Q: What surface does this nanobody cover on its target, subtilisin inhibitor 1 from Andropogoneae?

A: It covers a largely hydrophobic patch made of one side of a helix, the loop leading into it and nearby strands. All structures and binding effects here are inferred by computation, not observed in experiments.

Q: The target sequence is: MGRGGLSARSATAVVVDGGGNKELKSSWPETVGKHMVEAIAIIKSERQDVILELHTADDPQPPDYNDQRVCLFLDDSLIVVRTPVVG

The starting binder is: QVQLVESGGGLVQAGGSLRLSCAASGFTSDVQMRAWFRRAPGKEREFVAAIRVSSGITFYTDSVKGRFTISRDHAKNTVSLQMNSLRPEDTAVYYCATVADRNLDLYWGQGTRVTVSA

The two are predicted to dock like this:
């Protein structure tokens, strides 16, 4: 049980802080309704590795998947209107 | 090298006023937002106020509306937070923050302590 997977797959388990949960946070529903600066601060405090990208509220999610991108969809008052997700 | 330097913190009695300032230097790309956050003892850092550099439009957390005013001096590249009608619950370390236009990089100052005594 305690060995075998010394491949790149196990690298994230080395840095996992949440005990038995190895998945990195990839969704921030708690930022909906917050100003973009507050959302940026939350996301970057939890995932320093992601690159944020600004979109207007009506923009579609980009069609190509990117595991380092988090899109912020903002209304005219710069309030987050959709859940930021990695992708 | 980007630097944000806060000043103006101190000890003040409830009902009093303080003005915080934050000087920015070393930015090579456009700045999109300037902001203030605070961290009270035993709490997480929380958003206080922001100003959009291009438009001057401001945003405040509910607990400070009508008491705090964020403003910017474009020529001196400073952002200020005028804090009036201070209450003991405003006691915190106040942090200047700046969001750069490229990649929305977030930069922090070292903080300035504000203590509001009863």
């Amino acid at each position: 049980m305690g060995r075998g997977g010394l491949s790149a797959r196990s690298a994230t388990a080395v840095v996992v802080d949440g005990g038995g949960n190895k998945e990195l946070k990839s969704s921030w529903p708690e930022t909906v309704g917050k100003h973009m600066v507050e959302a940026i601060a939350i996301i970057k405090s939890e995932r320093q590795d992601v690159i944020l990208e600004l979109h207007t509220a009506d923009d579609p999610q980009p069609p190509d998947y990117n595991d380092q991108r988090v899109c912020l969809f903002l209304d005219d008052s710069l309030i987050v209107v959709r859940t930021p997700v990695v992708g | 090298q980007v630097q944000l330097v806060e000043s103006g913190g101190g000890l003040v009695q409830a009902g009093g006023s303080l003005r915080l300032s934050c000087a920015a230097s070393g930015f090579t790309s456009d700045v999109q937002m300037r902001a203030w956050f605070r961290r009270a003892p035993g709490k997480e850092r929380e958003f206080v106020a922001a100003i959009r550099v291009s438009s001057g439009i401001t945003f405040y957390t509910d607990s400070v509306k009508g008491r705090f005013t964020i403003s910017r001096d474009h020529a001196k590249n400073t952002v200020s937070l005028q804090m009036n009608s201070l209450r003991p619950e405003d006691t915190a370390v106040y942090y200047c923050a700046t969001v750069a236009d490229r990649n929305l990089d977030l930069y922090w100052g070292q903080g300035t302590r504000v203590t509001v005594s009863a």

Which residues meet?

A: Numbering is sequential along each chain, with no antibody scheme. Binder M33, V99 and L106, with framework residues F37, F47 and W108, cover the target helix at M36, V37, E38, I40 and A41. Binder R52, F59 and L104 reach the strands.

Q: The first trial is R102P, in CDR3. How does it fare?

A: It is predicted to be beneficial and becomes the reference, the best design so far, on which the next change is made. Neither arginine nor proline keeps a contact with the target, so contacts don't explain the gain. Proline may stiffen the loop in a useful shape.

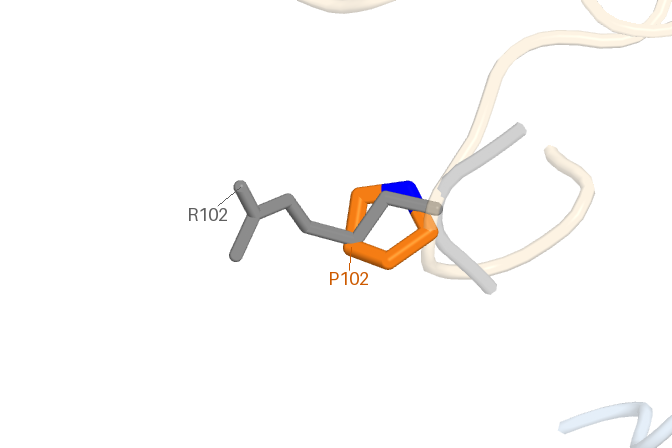
R102P, with no target residue near enough to draw; close-ups show old side chains in gray, new ones in orange and target residues in blue. Each close-up shows one of several predicted models, with close polar atoms joined by dashes; the text goes by what most predictions agree on, which may be fewer bonds.

Q: What about D101L, next door?

A: Predicted affinity is lower, so D101 stays. Neither side chain touches the target consistently, which leaves the loss unexplained.

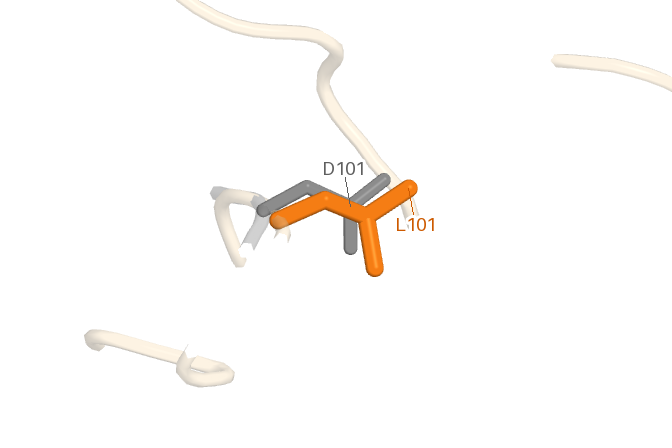
D101L, with no target residue close enough to show.

Q: And V99Y, also in CDR3?

A: Predicted binding is far weaker. Valine rests against V37 and I40 of the target helix, whereas the tyrosine variant cannot be placed on the target with confidence. The large ring probably doesn't fit that space. V99 stays.

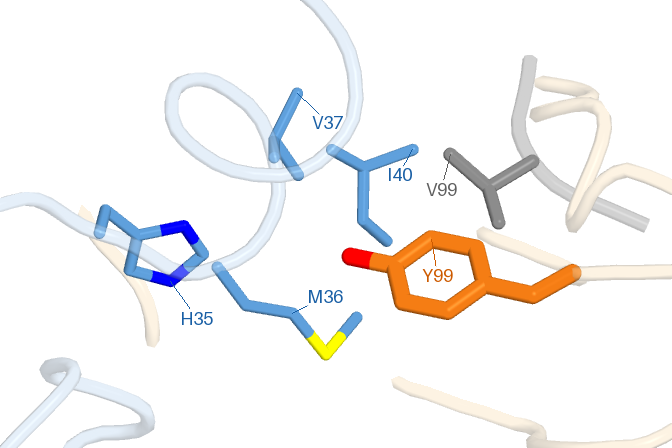
V99Y beside target H35, M36, V37 and I40.

Q: What does M33V do in CDR1?

A: It is predicted to be helpful and joins the reference. Methionine contacts target M36, V37 and L78, while valine contacts H35 and M36. Binder A35 also gains target V37, and binder A50 gains target H35. A shorter nonpolar side chain may let its neighbours settle closer.

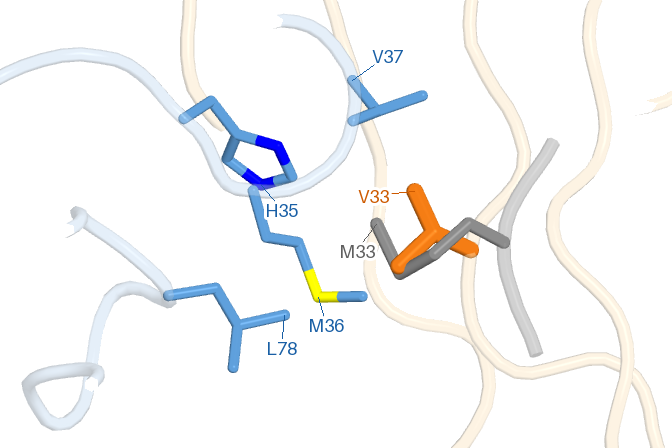
M33V with target H35, M36, V37 and L78.

Q: How does Q32V+I57N compare, spanning CDR1 and CDR2?

A: The pair is predicted to be neutral and is not kept. Binder Q32 grazes target L54, while valine lies against M36. Binder I57 brushes target D76 and S77, but asparagine holds no contact. Elsewhere, binder R52 gains a hydrogen bond to the target D76 backbone and binder L104 meets target I40, without evident net benefit.

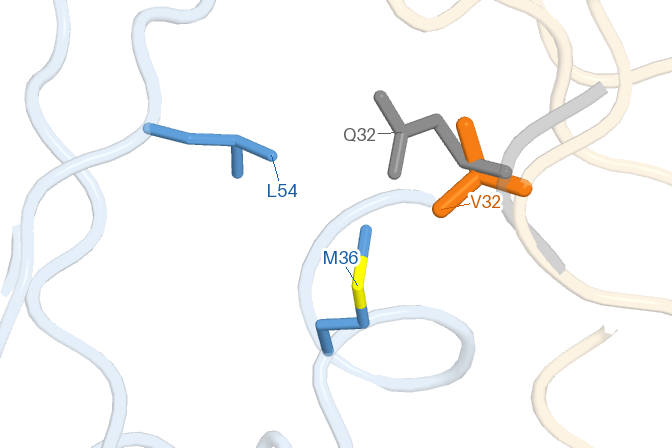
Q32V with target M36 and L54.

Q: What happens with V33T+V99I?

A: This variant is much less likely to bind, by the model, and both valines stay. The binder shifts, with position 33 trading target H35 and M36 for V37, while isoleucine keeps valine's contacts with target V37 and I40. A hydroxyl in nonpolar surroundings or extra bulk against the helix could be responsible; the trial cannot separate them.

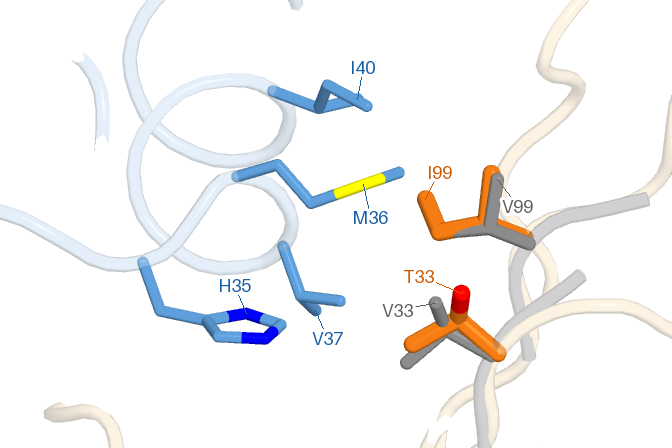
V33T+V99I near target H35, M36, V37 and I40, with the old binder laid onto the new pose.

Q: And I57R, in CDR2?

A: It is predicted to be deleterious, so I57 stays. Isoleucine only skims target D76 and S77, whereas arginine lies against S77 and hydrogen bonds to it. These added contacts don't account for the decline.

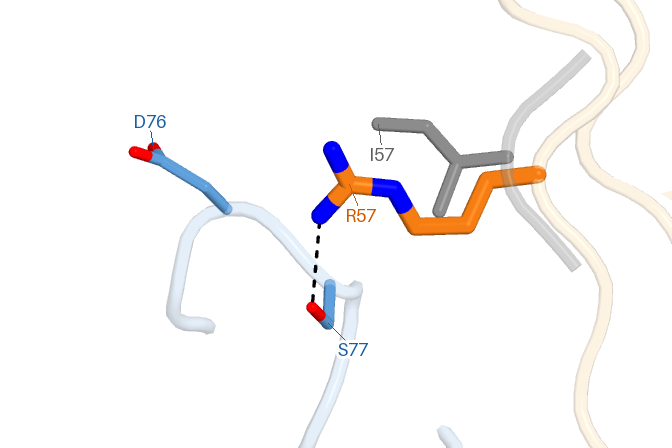
I57R beside target D76 and S77.

Q: What of D105W, in CDR3?

A: Predicted affinity is far lower, and the change is dropped. Aspartate lightly touches target K44. Tryptophan meets target Q48 instead, the binder moves, and its F47 loses target H35. The bulky ring may displace the binder, and a weak attraction to the lysine may also be lost.

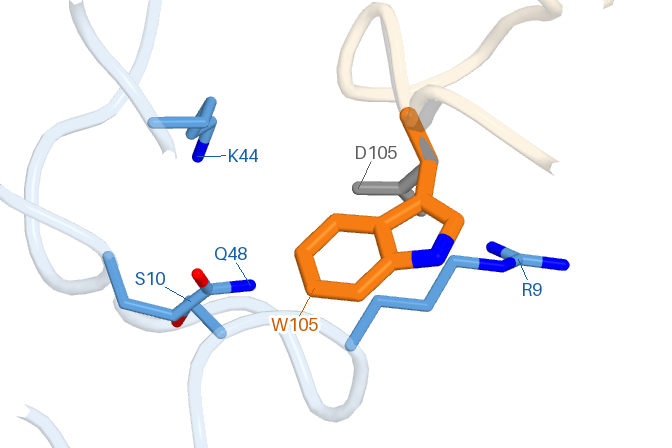
D105W near target R9, S10, K44 and Q48, with the old binder overlaid on the new pose.

Q: How does I57T fare?

A: It is predicted to be harmless but no help, and the reference stands. Threonine gives up isoleucine's faint contacts with target D76 and S77, suggesting that they contribute little.

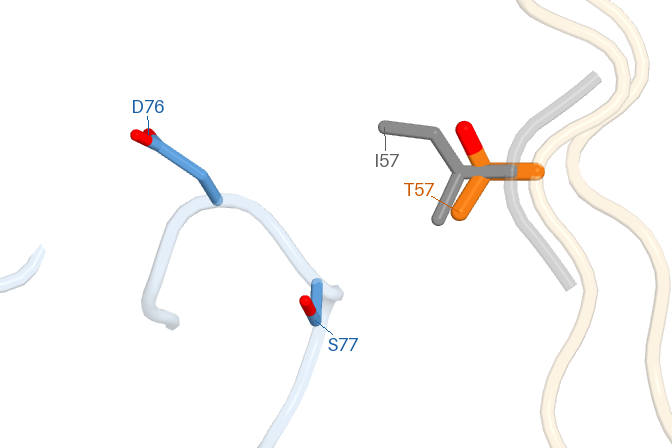
I57T with target D76 and S77.

Q: And R52V, in the same loop?

A: It is predicted to be very harmful, so R52 stays. Arginine lies against L78 on a target strand, and with valine no reliable pose emerges. Arginine's long hydrocarbon stem may reach a leucine that valine cannot.

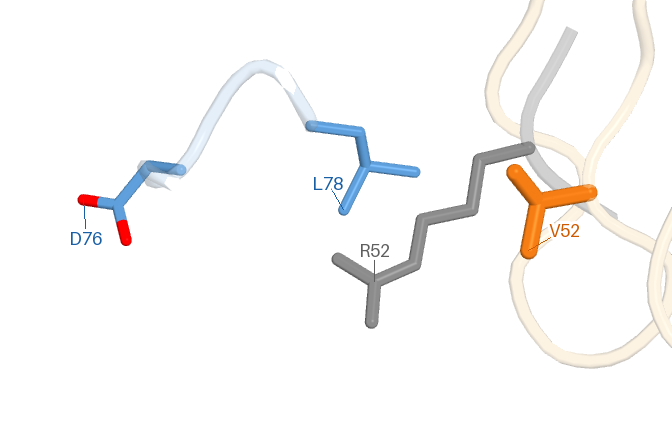
R52V beside target D76 and L78.

Q: What does Q32V do alone?

A: Predicted binding is about the same, and Q32 remains. Valine again replaces a glancing touch on target L54 with packing against M36. Binder I57 and L104 gain target S77 and I40, respectively. More contacts need not mean higher predicted affinity.

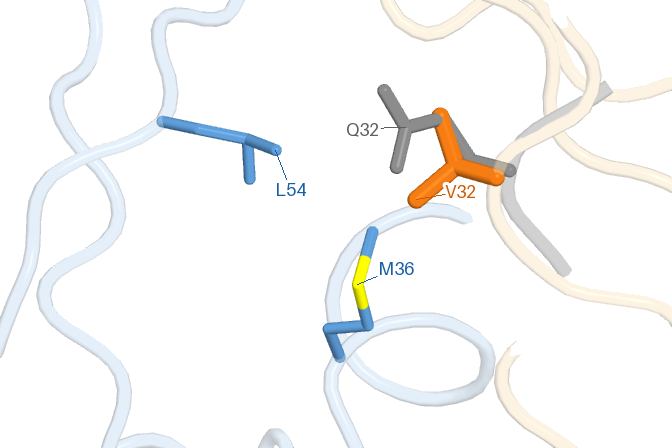
Q32V alone, with target M36 and L54.

Q: What about F59L, in CDR2?

A: Predicted binding is much weaker, so F59 stays. Both side chains contact target H35 and I79, while target V37 gains binder V33 and loses binder F47. The partners alone don't explain so large a loss; perhaps a flat aromatic ring covers the histidine and isoleucine more fully than leucine can.

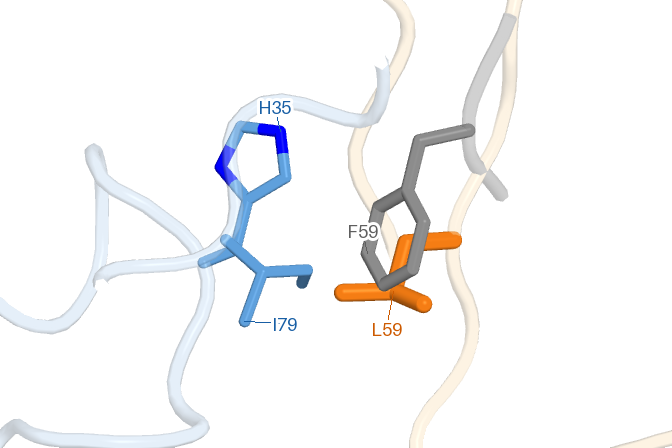
F59L with target H35 and I79.

Q: How does A100F+D101L turn out, in CDR3?

A: Predicted affinity is higher, and both changes enter the reference. Position 100 has no lasting target contact before or after, but L101 reaches target M36, where aspartate had no steady partner. Binder V33, V99 and L104 gain target V37, M36 and I40, respectively, while binder V33 loses target H35 and binder F47 loses target V37.

D101L alone is predicted to be harmful in an earlier reference, so F100 may help position the leucine. But M33V has also arrived since then, and neither new change can take sole credit.

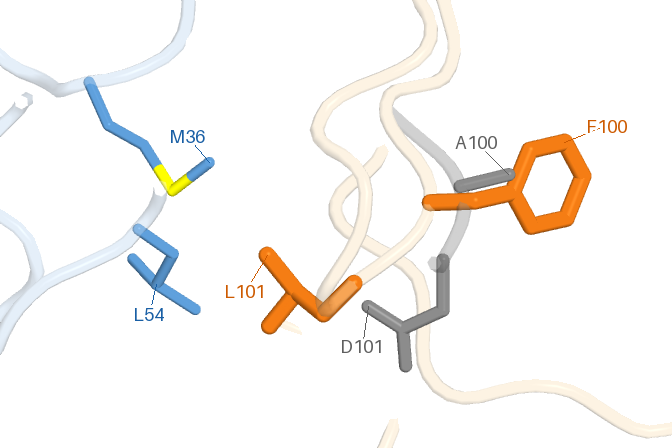
A100F+D101L near target M36 and L54, with the old binder laid onto the new pose.

Q: What does I57R do in this reference?

A: Here it is predicted to be neutral, and it is not kept. Isoleucine now has no steady partner, while arginine again touches and hydrogen bonds to target S77. That bond brings no predicted gain in either background.

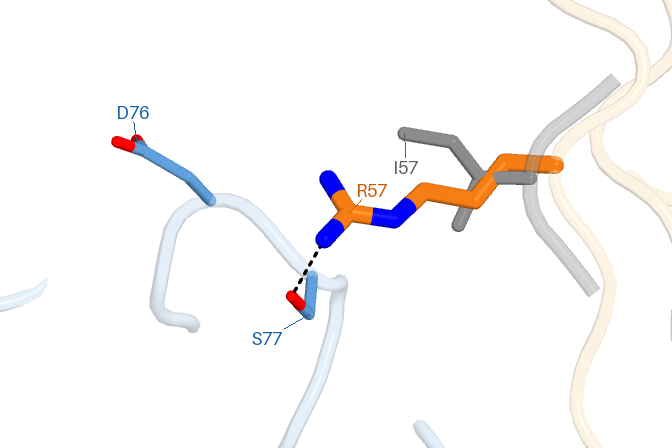
I57R with target D76 and S77.

Q: And V33I+N103T?

A: By the model, this variant is less likely to bind, so the reference holds. Isoleucine keeps target M36 and V37 but loses L78, and binder V99 and L101 both lose target M36. Binder position 103 grazes target L52 either way. The larger isoleucine may hold CDR3 off the methionine, though N103T could contribute.

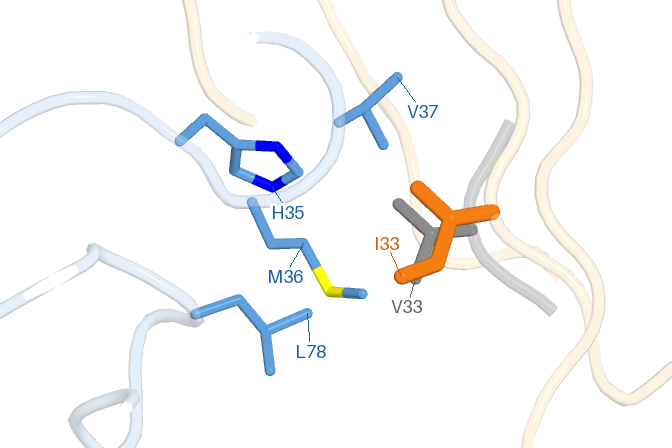
V33I beside target H35, M36, V37 and L78.

Q: What happens with A35T+L101Y?

A: The pair is predicted to be strongly deleterious, and neither is kept. Binder position 35 still touches target V37, but position 101 moves from target M36 to L54. The pose changes, and binder V99 also loses target M36. Both replacements are larger and more polar, so either could upset the fit.

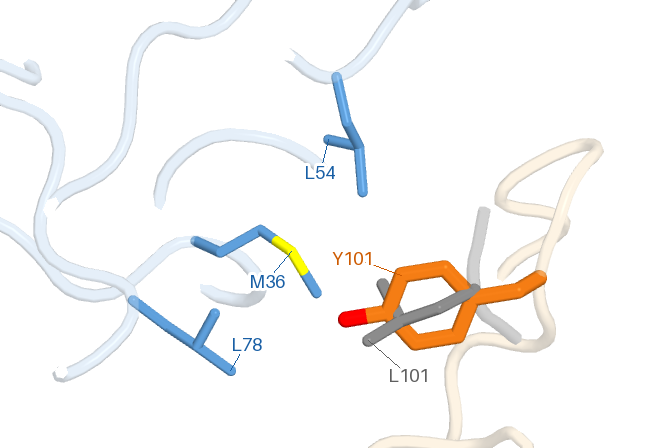
L101Y with target M36, L54 and L78.

Q: Which design is best overall?

A: It carries M33V+A100F+D101L+R102P, with a confidently modelled interface and far stronger predicted binding than the start. Its sequence is: QVQLVESGGGLVQAGGSLRLSCAASGFTSDVQVRAWFRRAPGKEREFVAAIRVSSGITFYTDSVKGRFTISRDHAKNTVSLQMNSLRPEDTAVYYCATVFLPNLDLYWGQGTRVTVSA

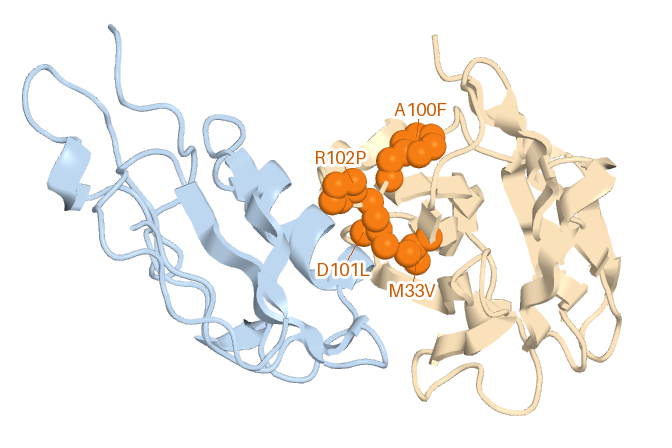
The final complex, with the target pale blue, the binder pale orange and side chains differing from the start as orange spheres.

Q: What does this target want from a binder?

A: The predictions favor snug, nonpolar cover for the helix. Compact binder residues V33, A35 and V99, joined by L101, surround target M36, V37 and I40, and binder F37, F47, L106 and W108 extend that cover. Toward the strands, they favor aromatic binder F59 against target I79 and the loop's H35, and long binder R52 against target L78. Binder L104 spans target I40, L52, L54 and L72, though it, L106 and the framework aromatics go untested.

In CDR3, the predictions also favor P102, and F100 together with L101. They argue against large rings at binder positions 99 and 105, shortening R52 or F59, and combinations that add bulk or polarity against the helix. Extra contacts from binder positions 32 and 57 offer no predicted advantage.